Side-chain swaps in an antibody Fv against a DUF507 protein

Target, a DUF507 domain-containing protein from unclassified Nitrospirota: MRVSRGFVRHAAQLLVGSLQKKGMIEPPGDPGAVAGAVEKAMIDDLSVEDRLNAEVREILKAYEAEIERGRLDYHTLFSKTKQKLARERNLVL

Starting heavy and light variable domains: VH: EVQLVESGGALVQPGRSLRLSCAASGFTFGDYQMHWVRQAPGKGLEWVSGIYSGSIYIGYADSVKGRFTISRDNAKNSLYLQVNSLRAEDTALYYCVKFVLTFSYYSGELISEAYWGQGTLVTVSS VL: DIVMTQFPLSLPVTPGEPASISCRSSQSSTNPLLKIDVDWYLQKPGQSPQLLIYLDSNRSSGVPDRFSGSGSGTDFTLKISRVEAEDVGVYYCMQEVYGTTFGQGTRLEIK

Predicted complex (target, then binder):
């Protein structure tokens, strides 16, 4: 499920604040920089799947004519292609 | 819970038309491809048509191409099949079906699910 | 167009005995993205079909482990290690790489 960047930013700020209150991290000299680094890490992780989806769409363009004629099932090809790419790149297993 | 409820089946004369409906609930309807599958009395399953969510791809079995039109209304969570120029061989129980093959990015597994309605009966008889 | 052919079409079985149903596709592909695998459905009398096995060998949720599946190339098999009375119905293989195609069905009955 895709989440907004605004949601991720807010979640990162809440996480950093909670860790600071619990004494698990030192107060930063620049509070926004720590929250910004956490936000970037969260965005990068969520963006991997979005980039994977986009790459799958690019690969499936080669089959577009047969899919439009009903000879190949897009949904099945999408899911199988996505699994193949994720495994080849060690993104899950 | 996923539910699919078909309606609109009737007894009609050859050459007539019907509009079949499928009311969907329990999932985000607009995100999923949907299908019609029919079963003539005492016979096997036959895929009829499908309509895809992430693109405008629509498919028809050769036996119904040109006579049947699949459509959907995502605001009403409804799938439709307009069945025109009906023939005796179109007599069947028509099922609304959700076929799903999902890749879980988290688990790395492909998971298949299928949800079928109860069917709506179309009988074409002189 | 791809054809899925099932054997046998009728399968009478004594309760407690094993059963095996075969399905064969009319085509295959060396392209891994176009590799055919099958799903198996059971339609019990008076009911809508229910998914048993997907992608050749994976049991759907709630399906007993006496059901197993396998596939290689164009040949696919559903096995029931010990048939029970509740297993009566018509079994269909299905593929969805090349459109959506069902086999003609195998009627399993208790002797």
């Amino acid at each position: 499920m895709r989440v907004s960047r605004g949601f991720v930013r807010h979640a990162a700020q809440l996480l950093v604040g909670s860790l600071q209150k619990k004494g698990m991290i030192e107060p930063p000299g620049d509070p926004g920089a720590v929250a910004g680094a956490v936000e970037k890490a969260m965005i990068d992780d969520l963006s991997v799947e979005d980039r994977l989806n986009a790459e799958v769409r690019e690969i499936l363009k080669a089959y577009e004519a047969e899919i439009e004629r009903g000879r190949l099932d897009y949904h099945t090809l999408f899911s199988k292609t996505k699994q193949k790419l994720a495994r080849e790149r060690n993104l899950v297993l | 819970e996923v539910q699919l409820v078909e309606s609109g089946g009737a007894l009609v004369q050859p050459g007539r038309s019907l509009r079949l409906s499928c009311a969907a609930s329990g999932f985000t309807f607009g995100d999923y491809q949907m299908h019609w599958v029919r079963q003539a009395p005492g016979k096997g399953l036959e895929w009829v048509s499908g309509i895809y969510s992430g693109s405008i791809y629509i498919g028809y079995a050769d036996s119904v191409k040109g006579r049947f039109t699949i459509s959907r209304d995502n605001a009403k969570n409804s799938l439709y099949l307009q069945v025109n120029s009906l023939r005796a061989e179109d007599t069947a129980l028509y099922y609304c079906v959700k076929f799903v093959l999902t890749f879980s990015y988290y688990s790395g597994e492909l998971i298949s699910e299928a949800y079928w309605g109860q069917g709506t009966l179309v009988t074409v008889s002189s | 167009d791809i054809v899925m052919t099932q054997f046998p079409l009728s399968l009478p079985v004594t309760p407690g005995e094993p059963a095996s149903i075969s399905c064969r596709s009319s085509q295959s592909s060396t392209n891994p993205l176009l590799k055919i695998d099958v799903d198996w459905y059971l339609q019990k009398p008076g009911q809508s079909p229910q998914l048993l096995i997907y992608l050749d060998s994976n049991r759907s949720s709630g399906v007993p482990d006496r059901f197993s599946g396998s596939g290689s190339g164009t040949d696919f098999t559903l096995k029931i290690s010990r048939v029970e009375a509740e297993d009566v119905g018509v079994y269909y293989c299905m593929q969805e790489v090349y459109g959506t195609t069902f086999g003609q069905g195998t009627r399993l009955e208790i002797k």

The site was largely helical. Heavy CDR3 lay along target residues 75 to 87 and reached toward Val48 and Leu52, while the light chain met Tyr63, Leu72, Asp73 and Lys80. Numbering is sequential along each chain; antibody residues are marked heavy or light, and unmarked ones are the target's. All structures and outcomes were computed, not measured. Each mutant was compared with the parent sequence, the best design up to then.

1. Histidine went in place of heavy Leu110, which lay against Ser79, Lys80 and Gln83, and glutamate in place of light Tyr98, which touched Leu72. The mutant was predicted to grip the target far more loosely than the parent sequence. No reliable pose emerged; making both contact residues more polar may have cost nonpolar packing.

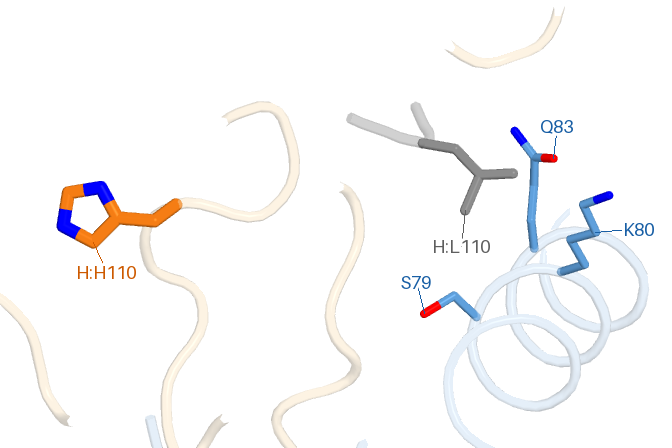
Histidine in place of heavy Leu110, overlaid on the parent pose by Ser79, Lys80 and Gln83, with the old side chain gray, the new orange and target residues blue. These views use one predicted model apiece and draw its polar contacts as dashes; the text counts only contacts that most of the models share.

2. Leucine replaced heavy Phe103, which rested on Lys82, Gln83 and Ala86, and arginine replaced heavy Leu110. Predicted association was strongly disfavored relative to the parent. The complex could not be placed with confidence. Losing the ring, or bringing a positive charge near Lys80, might have been responsible.

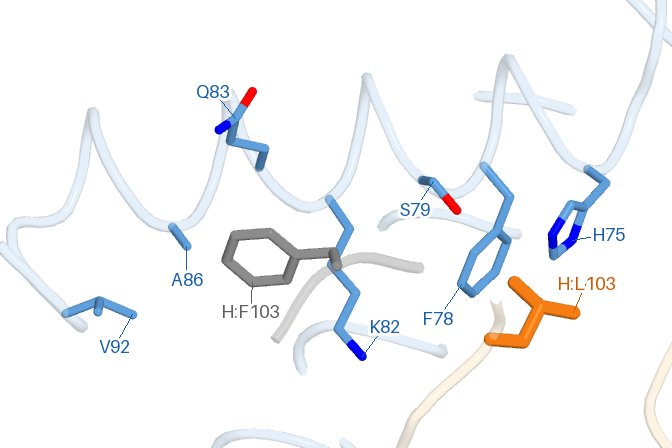
Leucine in place of heavy Phe103, overlaid on the parent pose near Lys82, Gln83 and Ala86.

3. Lysine went in place of heavy Gln33, which touched His75, and leucine in place of light Val97, whose backbone hydrogen-bonded to that of Asp73. This mutant was a stronger predicted binder and became the parent sequence. Heavy Lys33 formed a salt bridge with Asp73. Light Leu97 kept the backbone bond, and its longer side chain reached Leu72, Thr76 and Leu77. Either charge pairing or fuller packing could have helped.

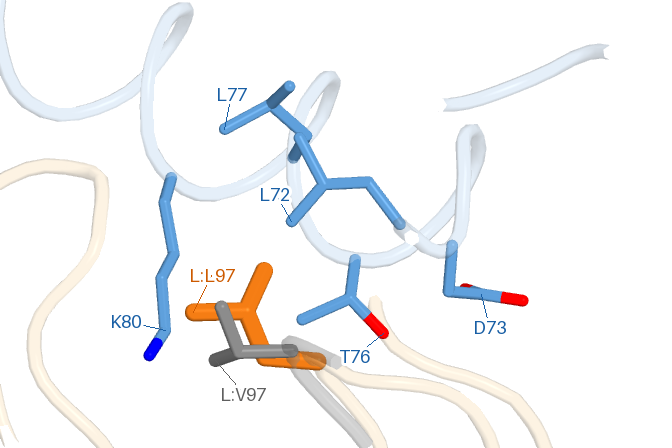
Leucine in place of light Val97, with Leu72, Asp73, Thr76 and Leu77.

4. Leucine replaced heavy Tyr105, which contacted Glu49, Leu52, Lys82, Leu91 and Leu93, and tyrosine replaced light Asp37, the salt-bridge partner of Lys80. The swaps appeared to impair predicted binding severely. No dependable pose remained to inspect, but a bulky neutral ring could not have reproduced the charge pair with Lys80.

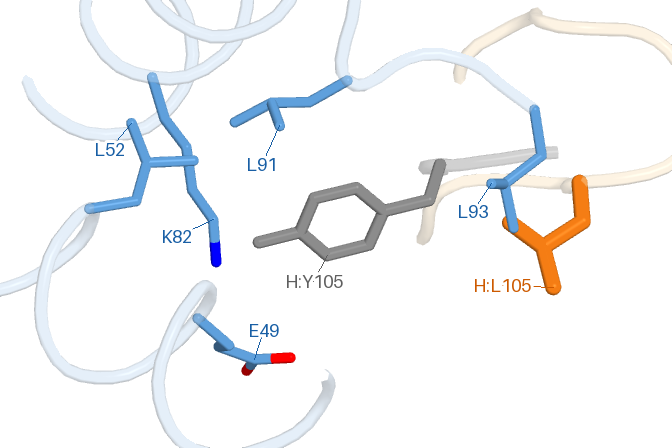
Leucine in place of heavy Tyr105, overlaid on the parent pose near Glu49, Leu52 and Leu91.

5. Asparagine went in place of light Asp37, paired with Lys80, and phenylalanine in place of light Tyr98, against Leu72. The modelled grip was looser than the parent's. Light Phe98 still touched Leu72, while light Asn37 held Lys80 by only a hydrogen bond. The lost charge was a plausible cause, though the missing tyrosine hydroxyl could not be excluded.

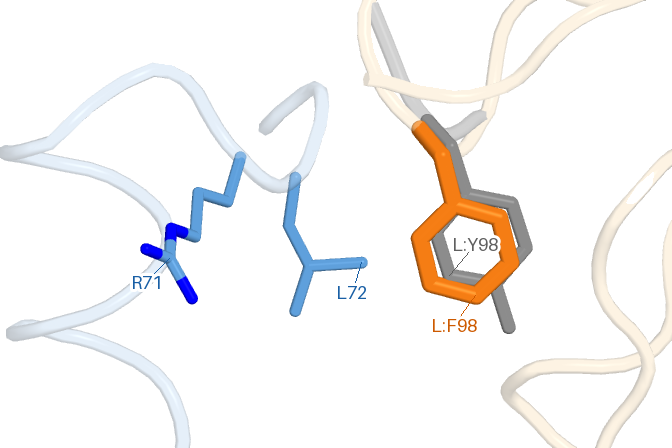
Phenylalanine in place of light Tyr98, with Arg71 and Leu72.

6. Tyrosine replaced heavy Ser104, which had no lasting target contact, and aspartate replaced light Asn31, which grazed Tyr63. Predicted association was favored over the parent, and both swaps were carried forward. Light Asp31 lay against Tyr63 and hydrogen-bonded to it, as suits a carboxylate beside a phenol. Heavy Tyr104 made no steady contact but may have adjusted its loop: heavy Tyr106 gained a hydrogen bond to Asp45, while bonds to Arg87 and Leu93 were lost.

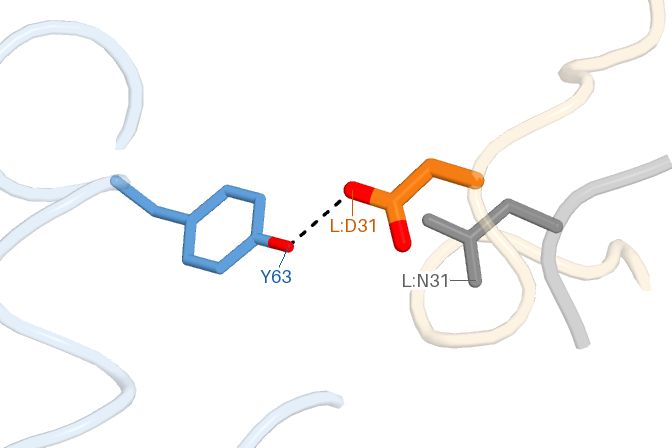
Aspartate in place of light Asn31, with Tyr63.

7. Lysine went in place of heavy Tyr57, which covered Ile67 and Glu68, and glutamine in place of light Tyr98, beside Leu72. The mutant was a much weaker predicted binder, and its pose was uncertain. Flexible polar side chains probably made poor substitutes for rings on these partly nonpolar surfaces.

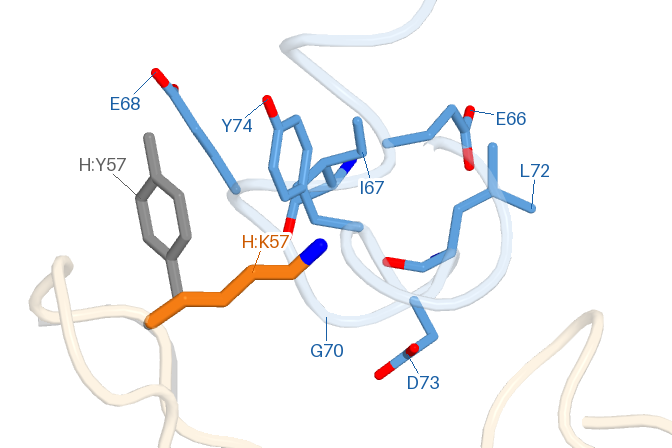
Lysine in place of heavy Tyr57, overlaid on the parent pose near Ile67, Glu68 and Tyr74.

8. Tyrosine replaced heavy Phe103, on Lys82, Gln83 and Ala86, and phenylalanine replaced heavy Tyr105, on Glu49 and Leu52. Together they appeared to have little effect on predicted binding, so the parent stayed. Heavy Tyr103 lost Ala86, heavy Phe105 added Val48, and heavy Tyr106 lost its bond to Asp45. Small gains and losses may have cancelled.

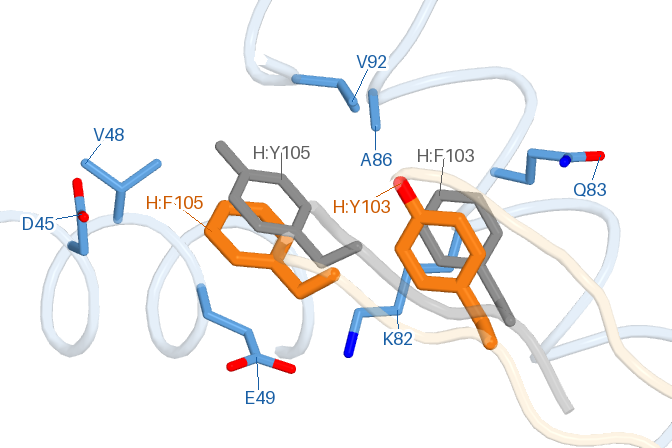
Phenylalanine in place of heavy Tyr105 and tyrosine in place of heavy Phe103, with Val48, Glu49, Lys82, Gln83 and Ala86.

9. Histidine went in place of heavy Tyr52, which hydrogen-bonded to Asp73 and the Tyr74 backbone, and aspartate in place of light Leu33, which lay on Tyr63, Thr81 and Lys84. The mutant was expected to hold the target more loosely. It took a different pose, with heavy His52 just brushing Glu88 and light Asp33 salt-bridged to Lys82. A charge probably fitted the leucine's old surface poorly.

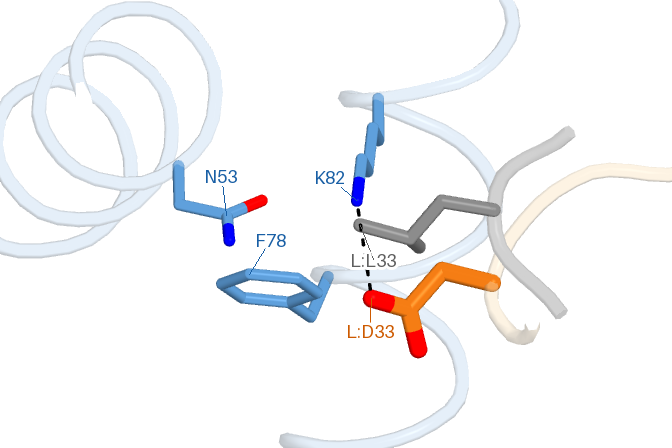
Aspartate in place of light Leu33, with the parent overlaid on the new pose by Asn53, Phe78 and Lys82.

10. Phenylalanine replaced heavy Tyr105, on Glu49 and Leu52, and glutamine replaced light Lys35, in marginal contact with Lys80. Computed association was favored, and this mutant became the parent sequence. Heavy Phe105 added Val48 and Leu91, and the backbone of light Gln35 hydrogen-bonded to Lys80, although heavy-chain bonds to Ser79 and Asp45 were lost. Removing a positive charge near Lys80 may have mattered, since the same phenylalanine brought no net gain in mutant 8.

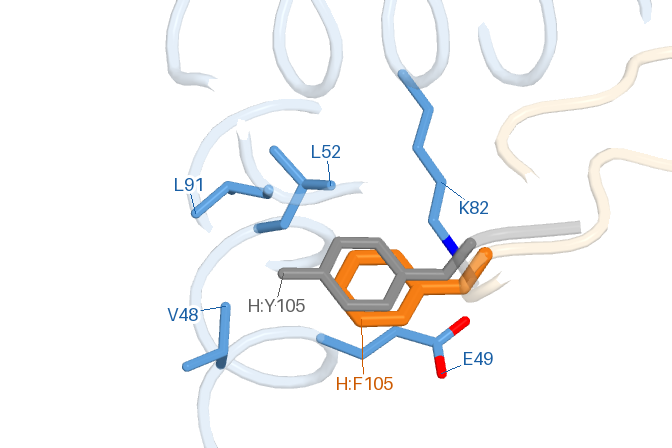
Phenylalanine in place of heavy Tyr105, with Val48, Glu49, Leu52 and Leu91.

11. Histidine went in place of light Leu33, on Tyr63, Thr81 and Lys84, and phenylalanine in place of light Tyr98, on Leu72. This made a far weaker predicted binder. The pose shifted, neither new residue kept a steady contact, and packing at Ile67, Val48 and Leu77 was also lost. With mutant 9, this suggested that light Leu33 helped seat the antibody.

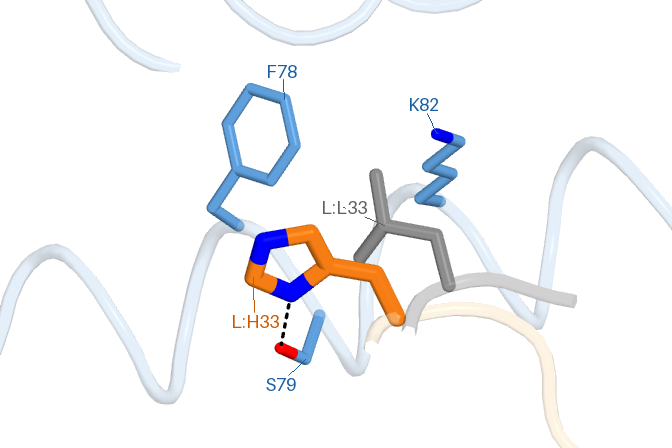
Histidine in place of light Leu33, with the parent overlaid on the new pose by Phe78, Ser79 and Lys82.

12. Tyrosine replaced heavy Leu101, which touched Thr76 and Ser79 and bonded through its backbone to His75, and asparagine replaced heavy Phe103, on Lys82, Gln83 and Ala86. The swaps appeared to impair modelled binding greatly. In a shifted pose, heavy Tyr101 reached Lys80 but lost the backbone bond, heavy Asn103 moved to His75, and heavy Tyr57 left Ile67 and Glu68. Added bulk and a lost ring may have unseated the loop.

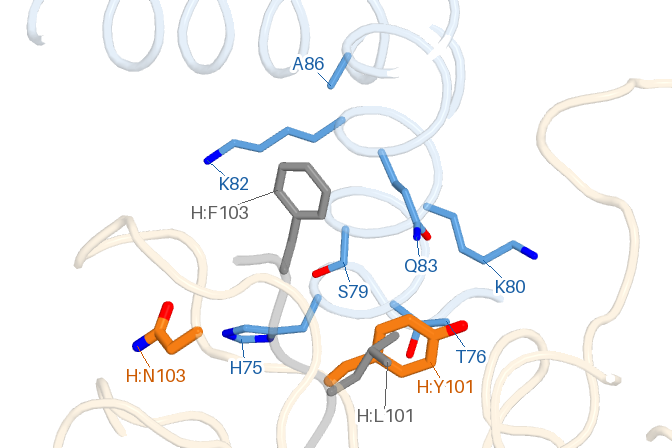
Tyrosine in place of heavy Leu101 and asparagine in place of heavy Phe103, with His75, Thr76, Ser79 and Gln83.

13. Glutamate went in place of heavy Tyr52, hydrogen-bonded to Asp73 and the Tyr74 and His75 backbone, and leucine in place of heavy Phe105, on Val48, Glu49, Leu52 and Leu91. The predicted grip was about as tight as that of the parent, which was kept. Heavy Glu52 sat near the like-charged Asp73, and heavy Leu105 touched only Glu49. The contacts did not explain this tolerance, but it cast suspicion on light Tyr37 in mutant 4.

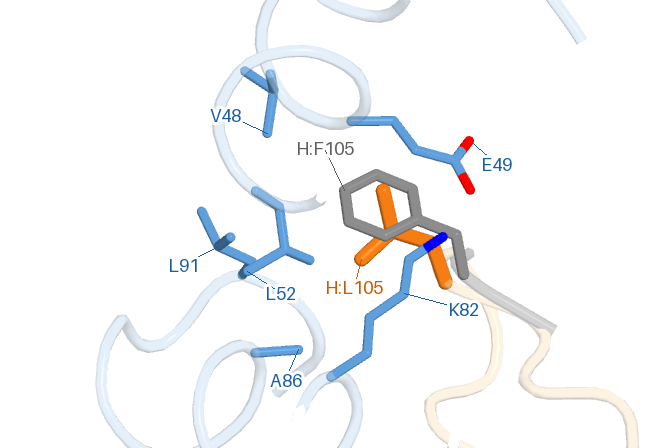
Leucine in place of heavy Phe105, with Val48, Glu49, Leu52 and Leu91.

14. Asparagine replaced heavy Lys33, salt-bridged to Asp73, and threonine replaced light Glu96, whose backbone bonded to Thr76. Predicted association was on par with the parent, and neither swap was retained. Heavy Asn33 only skimmed His75, while light Thr96 added a side-chain hydrogen bond to Thr76. That bond, or removing an acid near Asp73, may have offset the lost salt bridge.

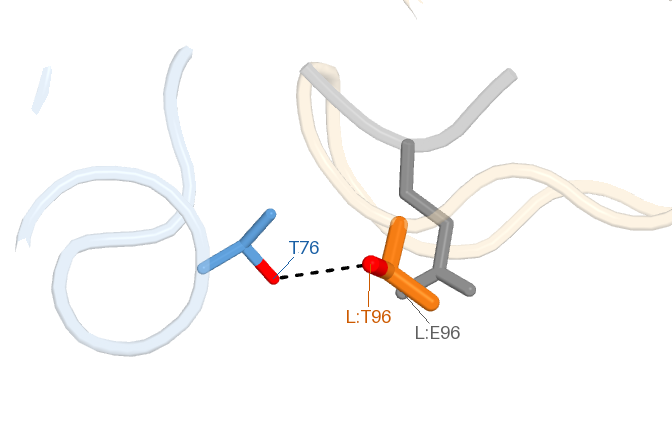
Threonine in place of light Glu96, with Thr76.

15. Glutamate went in place of heavy Tyr52, bonded to Asp73, Tyr74 and His75, and tyrosine in place of heavy Phe105, on Val48, Glu49, Leu52 and Leu91. The mutant was an about equally effective predicted binder, leaving the parent unchanged. Heavy Glu52 again neighbored Asp73, and heavy Tyr105 kept only Glu49 and Leu52. Set beside mutant 13, this suggested that heavy position 105 accepted leucine and tyrosine about equally.

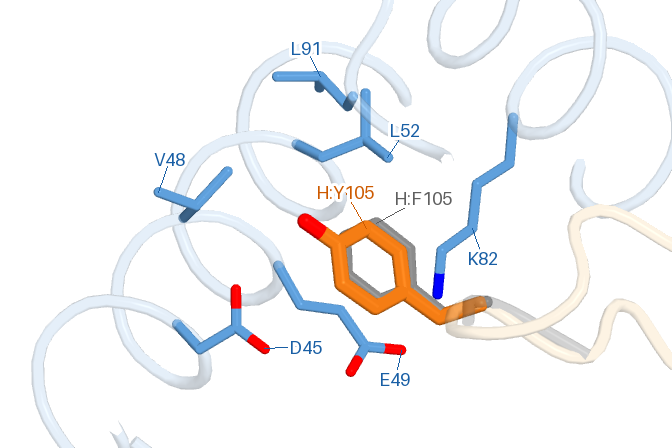
Tyrosine in place of heavy Phe105, with Val48, Glu49, Leu52 and Leu91.

The best design was mutant 10, carrying heavy Lys33, Tyr104 and Phe105 and light Asp31, Gln35 and Leu97. It was predicted to bind far better than the starting antibody, with moderate confidence in the modelled interface.

Final sequences: VH: EVQLVESGGALVQPGRSLRLSCAASGFTFGDYKMHWVRQAPGKGLEWVSGIYSGSIYIGYADSVKGRFTISRDNAKNSLYLQVNSLRAEDTALYYCVKFVLTFYFYSGELISEAYWGQGTLVTVSS VL: DIVMTQFPLSLPVTPGEPASISCRSSQSSTDPLLQIDVDWYLQKPGQSPQLLIYLDSNRSSGVPDRFSGSGSGTDFTLKISRVEAEDVGVYYCMQELYGTTFGQGTRLEIK

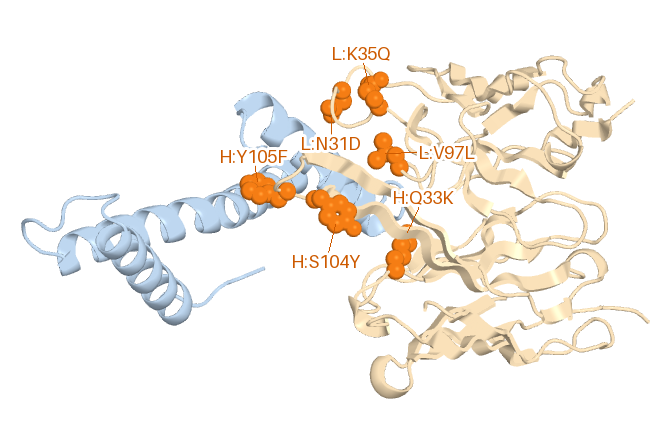
The final complex, with the target pale blue, the antibody pale orange and side chains differing from the start as orange spheres.

Because swaps came in pairs, preferences at single positions remained inferences. The predictions favored a nonpolar or aromatic core: heavy Leu101, Phe103 and Leu110 along the helix from Thr76 to Ala86, heavy Tyr57 on Ile67, light Leu33 on Tyr63 and Thr81, and light Leu97 and Tyr98 around Leu72. Around it they favored an acid at light 37 for Lys80, an acceptor at light 31 for Tyr63, and a neutral residue at light 35. Heavy 105 took several hydrophobic side chains, and heavy Tyr52 and Lys33, both facing Asp73, were replaceable in some combinations. The changes to avoid were polar or charged residues in the core, loss of the ring at heavy 103, replacement of light Tyr98, and loss of the charge pair with Lys80.